A single leucine, set in a loop of the target, lay at the heart of this site. An isoleucine and a proline followed it, with a strand on one side and a lysine-rich helix on the other. The target was an ACT domain-containing protein from Persicobacter, possibly just one domain of it, and the binder was a 118-residue nanobody, numbered here sequentially.

Target: MEKQFWITLFTDEGDNTLKSITDTFLSQEINIQQMSAKESLIPSLMQYDILVNLNPSAIKALQKGLSKLNTVHKALSYEPKEKSSSNTREKIKVALKAVVRKKQMIPMLSAS

Starting nanobody: QVQLVESGGGLVQAGGSLRLSCAASGSNSRFDNVGWYRQAPGKQRDFLAVILFDGTTAYADSVKGRFTISRDNAKNTAYLQMNSLKVEDTAVYYCAAEIEGSIDSFYWGQGTQVTVSS

Predicted structure:
């Protein structure tokens, strides 16, 4: 029995990222019901929110596959009723914080 | 409607300091994340710093060690402390913020001029 799931991705900007995401869904014959993309305050960081129907046994495999894409820094999945929950909001904030900390570690070599 | 208002800009001598403020007006919406940017005439807008809701910060390399972003959640205000200013820091400075619960990416302020003289 298929169920609805939300997937949140924190990614690099660019057409390659969008292409990689949609290719993943197409190759697994997964229909995207809704998709939104928004810029963040952090340079070159995007947030995607994607609504899909899947068998519950398949969502973790999809999430794992998306997280392996070169331009995807973090992937989360949750059910629609969880999307506005405080627990889900905290998971999203923790994920964003981890991405910000990773990006901050790279520039130290070029300081003048 | 949320509007962001920058303040604290002005004229300062090289080596000096300024503290910019960014406050939300209109609605009672709280900041989630706040960033500072600047734009000199004829140039693209540069990222300077961001502060997340939990206080986590990140800085552009060009200002690391000289600029400090901070926030006061009780006042719903963010600050940019700018030390050791250089003529090259002359620009219009903008804040941008994500507002808790908003469907927009983020809101921009109108900007405040900072001019650093030699």
């Amino acid at each position: 029995m298929e169920k609805q799931f939300w997937i949140t991705l924190f990614t690099d900007e660019g057409d390659n990222t969008l292409k990689s995401i949609t290719d993943t869904f197409l190759s697994q014959e997964i229909n995207i019901q809704q998709m939104s993309a928004k810029e963040s305050l952090i340079p070159s960081l995007m947030q995607y929110d994607i609504l899909v129907n899947l068998n519950p046994s398949a969502i973790k495999a999809l999430q794992k596959g998306l997280s392996k894409l070169n331009t995807v820094h973090k992937a989360l999945s949750y059910e629609p009723k969880e999307k506005s929950s405080s627990n889900t909001r905290e998971k999203i904030k923790v994920a964003l914080k981890a991405v910000v900390r990773k990006k901050q570690m790279i520039p130290m070599l070029s300081a003048s | 409607q949320v509007q962001l208002v920058e303040s604290g800009g002005g004229l300062v001598q090289a080596g000096g300091s300024l503290r910019l403020s960014c406050a939300a007006s209109g609605s009672n919406s709280r900041f989630d994340n706040v960033g500072w940017y600047r734009q000199a005439p004829g140039k693209q807008r540069d990222f300077l710093a961001v502060i997340l809701f939990d206080g986590t910060t990140a800085y552009a390399d060009s200002v690391k060690g000289r600029f400090t972003i901070s926030r006061d959640n009780a006042k719903n205000t963010a600050y940019l402390q700018m030390n050791s200013l250089k003529v090259e820091d002359t620009a219009v400075y903008y804040c941008a913020a994500e507002i808790e619960g908003s469907i927009d990416s983020f809101y921009w302020g109108q900007g405040t001029q900072v001019t650093v003289s030699s």

That leucine was L41, and the nanobody's Y37, V50, E98 and F106 gathered around it, while CDR2 lay against the target's helix at K97, V100 and Q104. Each candidate altered the best nanobody so far, the incumbent, and was compared with it. Every structure was modelled, and every effect on binding came from calculation, with no experiment behind it.

We begin in CDR1 with V34P, at a valine that only grazed the target's L41. The candidate was a poorer predicted binder, and no reliable pose emerged. Proline removes a backbone NH and restricts the chain, so the damage may have been to the nanobody's own shape.

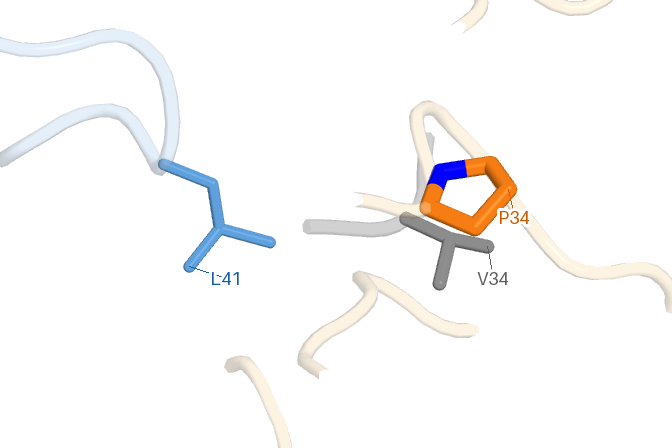
V34P near the target's L41, with the old side chain gray, the new one orange and target residues blue. In every panel, a dashed line is a polar contact in that particular model; a bond that most other predictions lack is treated as absent in the text.

I103F changed a CDR3 residue that had no lasting contact with the target. Predicted affinity stayed about level. The ring reached the target's K83 and S84, but these polar neighbours apparently offered it little, and the starting design remained the incumbent.

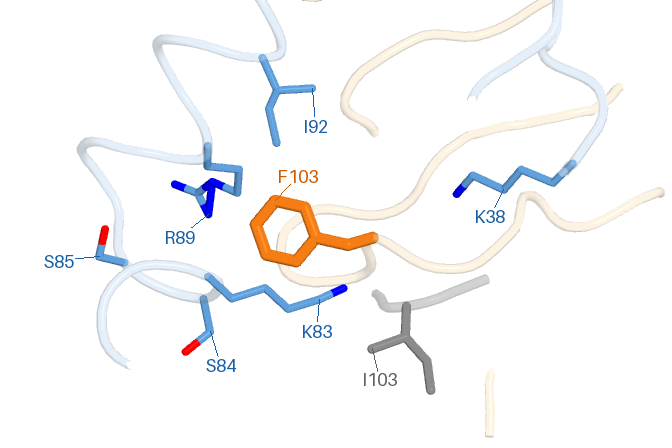
I103F among the target's K83, S84, R89 and I92, with the old binder laid onto the new pose.

Next came A58L/D104S/F106N. In CDR2, A58 rested on the target's Q104; in CDR3, D104 had no stable partner and F106 covered the target's E39, S40 and L41. This candidate outperformed in silico and became the incumbent. L58 extended to the target's K103, while N106 hydrogen-bonded to K38 and the backbone of E39, and the nanobody's E98 gained a salt bridge to K38. S104 still had no stable partner. An amide plausibly suited that polar strand better than a ring, though no substitution could be credited alone.

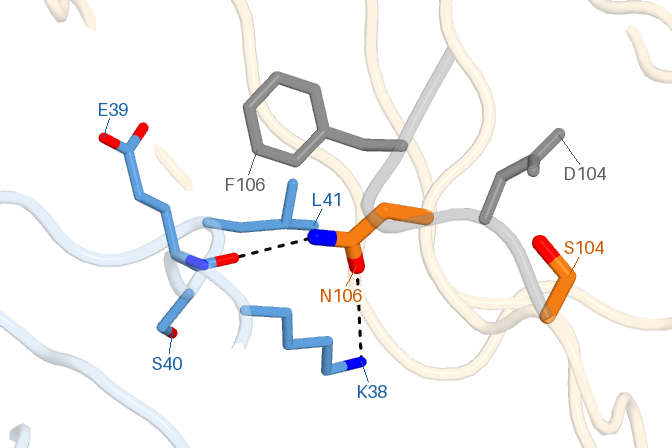
F106N and D104S beside the target's K38, E39, S40 and L41.

L52D/D54E/L58M reworked the CDR2 face, where L52 lay on the target's K97 and V100, D54 paired with K97, and L58 met K103 and Q104. It was expected to reduce affinity sharply. With no credible pose to inspect, one could only suspect the cost of placing a carboxylate against the nonpolar V100.

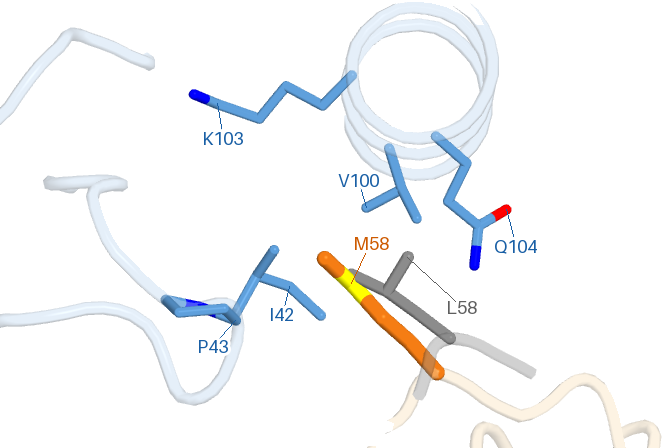
L58M with the target's I42, P43, V100, K103 and Q104.

In V50L/L52E/N106Y, the old V50 brushed the target's L41 and I42, L52 sat on K97 and V100, and N106 bonded to K38 and E39. The result was a far poorer predicted binder, again without a dependable pose. Charging position 52 and replacing the amide at 106 could each have contributed.

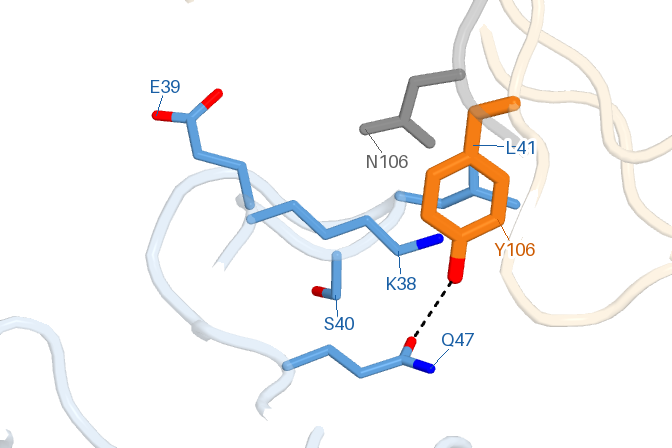
N106Y near the target's K38, E39, S40, L41 and Q47.

N33R/L58F/N106R replaced an asparagine that skimmed the target's L41 and L96, the leucine on K103 and Q104, and the asparagine bonded to K38 and E39. It underperformed in silico. F58 spread across the target's I42, P43, V100 and Q104, and R33 hydrogen-bonded to Q47. But R33 also came close to the positive K38, while R106 held the strand's backbone without holding K38. Added positive charge probably sat badly here.

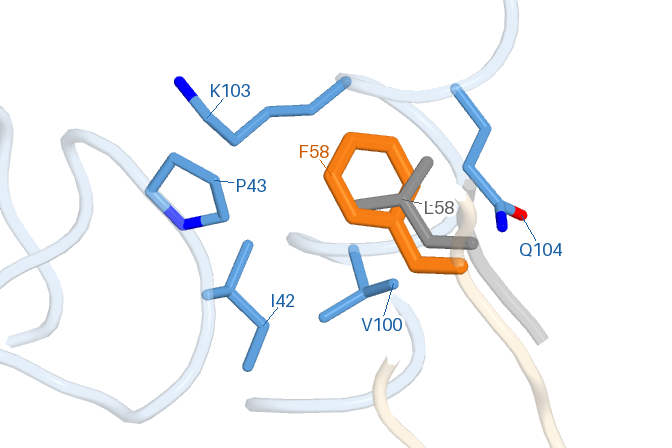
L58F against the target's I42, P43, V100, K103 and Q104.

Back in CDR2, L52M/D54K/T56L changed the leucine on the target's K97 and V100, the aspartate paired with K97, and a threonine lightly touching the helix. These substitutions were expected to reduce affinity. M52 added the target's L96, and L56 settled on V100 and Q104, but K54 found no partner and the bridge from E98 to K38 also vanished. Lost charge pairing may have outweighed the extra packing.

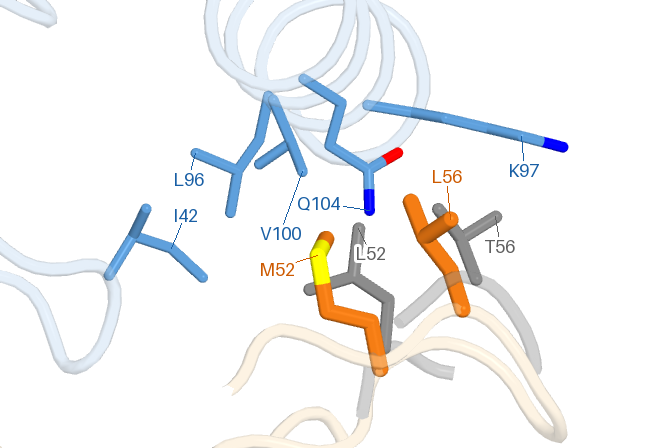
L52M and T56L near the target's I42, L96, K97, V100 and Q104.

T56Q tested that threonine alone, with its faint contacts to the target's K97, V100 and Q104. The candidate was a poorer predicted binder. Glutamine touched the same residues and R101 just as faintly, and the nanobody's F53 gained contact with K97. The contacts did not explain the decline.

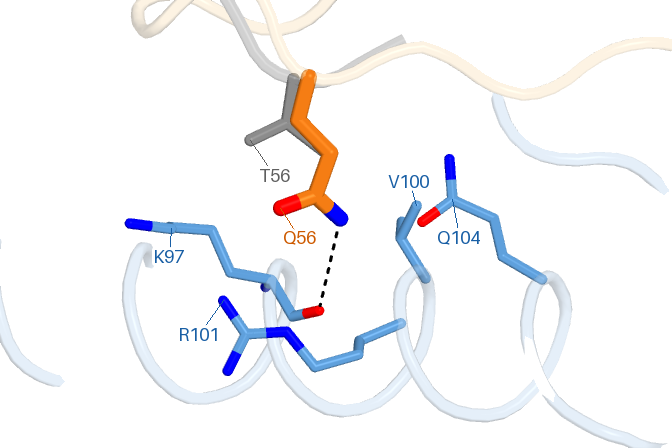
T56Q beside the target's K97, V100, R101 and Q104.

I103F then returned on the current incumbent, whose isoleucine still lacked a steady partner. Affinity was expected to change little. This time the ring lay against the target's K83 and I92, so even a hydrophobic neighbour brought no evident benefit.

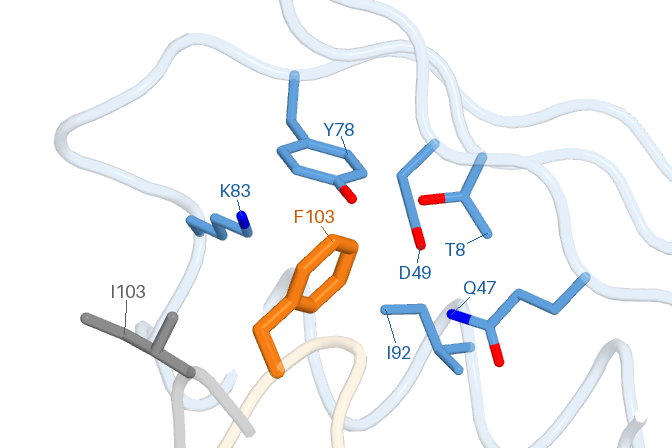
I103F with the target's Q47, Y78, K83 and I92, the old binder laid onto the new pose.

L52N/T57L/A96M involved the leucine on the target's K97 and V100, a threonine whose backbone bonded to Q104, and a CDR3 alanine just reaching L41. It underperformed badly in silico and gave no trustworthy pose. Like aspartate and glutamate before it, asparagine made position 52 polar, a suggestive pattern, although other substitutions always came along.

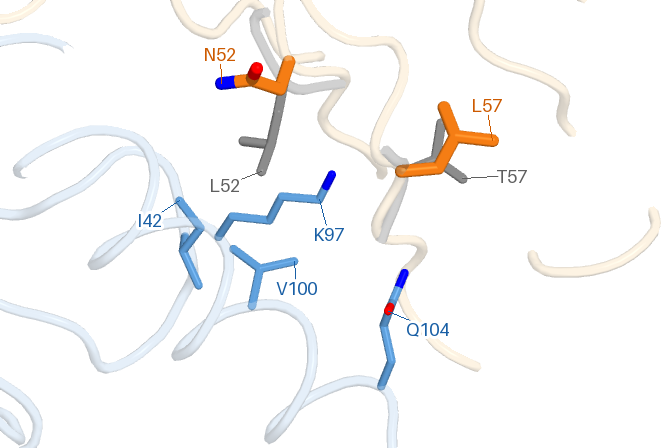
L52N and T57L near the target's I42, K97, V100 and Q104, with the variant laid onto the earlier design's pose.

F53I exchanged a CDR2 ring that leaned on the target's K93. The candidate was a comparable predicted binder and was not kept. Isoleucine scarcely reached K93, while the nanobody's L58 picked up P43, suggesting that the ring's contact was dispensable.

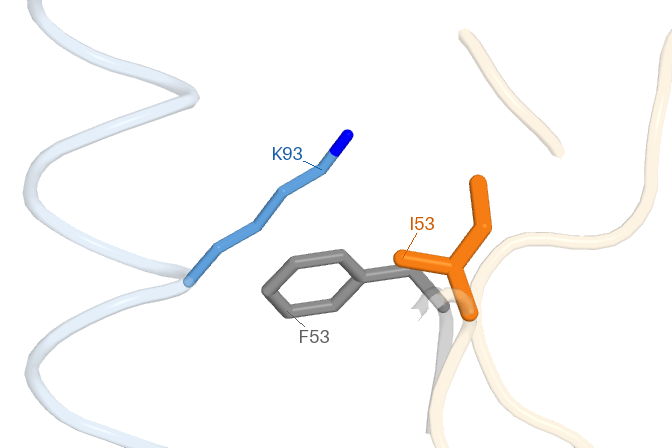
F53I next to the target's K93.

With N33I we revisited the CDR1 asparagine at the fringe of the target's L41 and L96. It was expected to enhance affinity, and it became the incumbent. I33 made firm contact with L41, presumably because a branched hydrocarbon matched that leucine better than an amide. Elsewhere, L58 reached the target's P43, I103 reached R89, and the backbone of S104 bonded to K38.

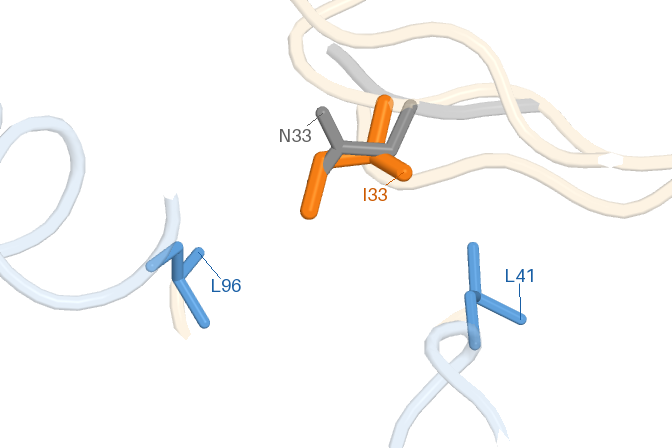
N33I beside the target's L41 and L96.

L58K/I103Y/S105K altered the leucine spanning the target's P43, K103 and Q104, the isoleucine on R89 and I92, and a serine near K38. This was a poorer predicted binder. K58 retained only P43, and K105 hardly touched K38. Y103 kept I92 and bonded to K38 through its backbone, but the nanobody's S104 lost hydrogen bonds to K38 and D49. New lysines were probably unwelcome on a surface already rich in them.

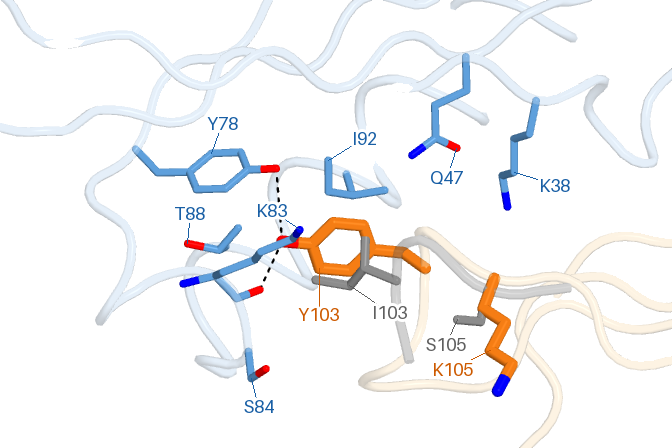
I103Y and S105K near the target's K38, Q47, K83 and I92.

I33H replaced the isoleucine resting on the target's L41. It underperformed in silico. Histidine lay on the target's L96 instead, and the nanobody's L58 let go of P43. A flat, polar ring seemed less able to cover L41 than an aliphatic side chain.

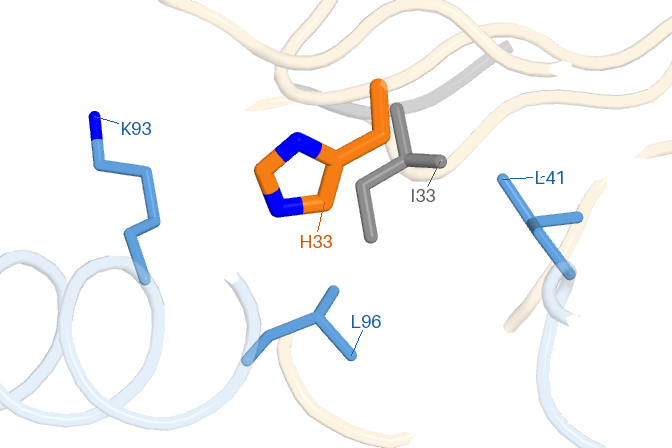
I33H with the target's L41, K93 and L96.

F53Q/E98I/N106W changed the ring on the target's K93, the glutamate bridging to K38, and the asparagine holding K38, E39 and L41. The candidate was expected to reduce affinity greatly. The pose shifted: Q53 had no steady partner, I98 grazed K93, W106 kept only L41, and the nanobody's D54 switched from K97 to R101. Releasing K38 at both 98 and 106 may have unmoored the interface.

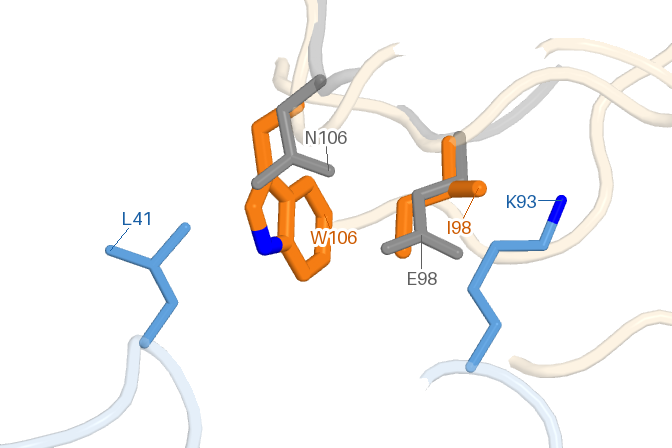
N106W and E98I near the target's L41 and K93, with the old binder laid onto the new pose.

L52F/L58V/I103L stayed hydrophobic throughout, replacing residues on the target's K97 and V100, on P43, K103 and Q104, and on R89 and I92, respectively. It proved a poorer predicted binder. L103 added contacts, including the target's K83, but F52 traded V100 for L96, V58 retreated to V100, and the backbone of T57 lost its bond to Q104. Shape along the helix seemed to matter as well as hydrophobicity.

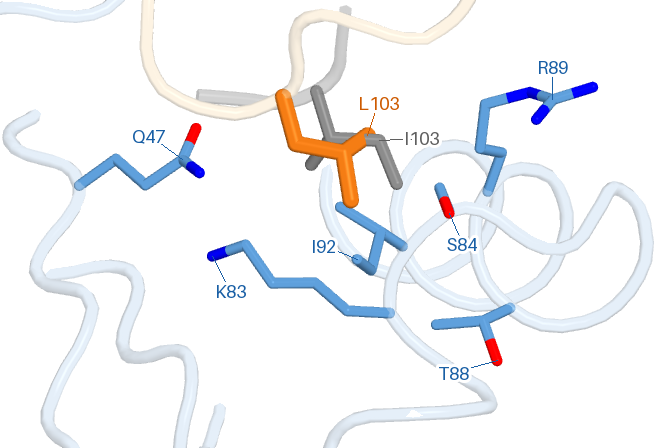
I103L among the target's Q47, K83, R89 and I92.

T57I changed the threonine whose backbone bonded to the target's Q104. The candidate ran about even with the incumbent in silico and was set aside. The bond survived, as one might expect of an interaction that does not use the side chain.

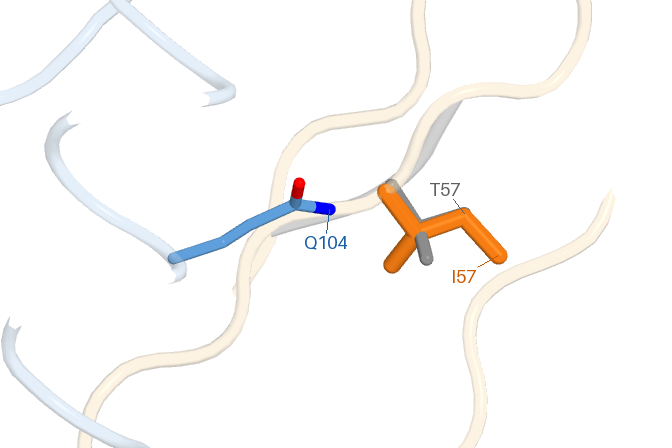
T57I beside the target's Q104.

D32Q replaced a CDR1 aspartate that formed a salt bridge with the target's K93. It was a better predicted binder and became the incumbent. Q32 lay against the target's L96, the neighbouring I33 extended to I42 and L96, and the nanobody's A96 closed on L41. Although I103 lost R89 and S104 lost its backbone bond to K38, fuller coverage of the hydrophobic patch apparently more than compensated.

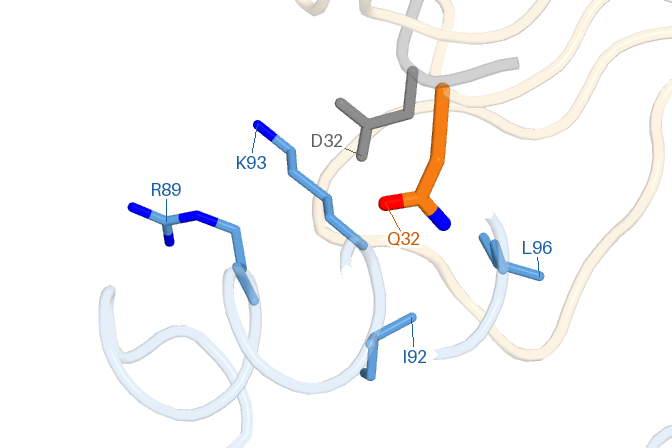
D32Q with the target's R89, I92, K93 and L96.

That design, carrying D32Q/N33I/A58L/D104S/F106N, was the best overall. It was a far better predicted binder than the start, with a moderately confident modelled interface.

Final nanobody: QVQLVESGGGLVQAGGSLRLSCAASGSNSRFQIVGWYRQAPGKQRDFLAVILFDGTTLYADSVKGRFTISRDNAKNTAYLQMNSLKVEDTAVYYCAAEIEGSISSNYWGQGTQVTVSS

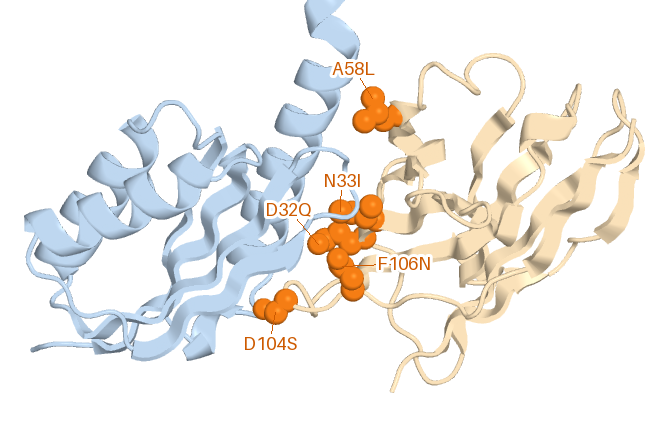
The final complex, with the target pale blue, the binder pale orange and side chains that differ from the start as orange spheres.

So what did this target want? The predictions favored nonpolar coverage of its L41, I42 and L96, with an aliphatic residue at binder position 33 and a neutral glutamine at 32. The nanobody's Y37, A96 and W108 completed the surround of L41, and F47 covered P43. Along the helix, they favored leucines at 52 and 58 to meet the target's K97, V100, K103 and Q104, though both positions were only ever changed alongside others.

Around that core, the predictions favored acidic partners for the target's lysines: D54 for K97, E98 for K38 and, in the final model, E100 for K93. A small amide at binder position 106 suited K38 and the backbone of E39. The substitutions tried alone at 53, 57 and 103 made little difference.

The things to avoid were proline at binder position 34, histidine at 33 and glutamine at 56, and, on the less direct evidence of combined substitutions, polar residues at 52, bulky ones at 106 and added positive charge near the target's lysines.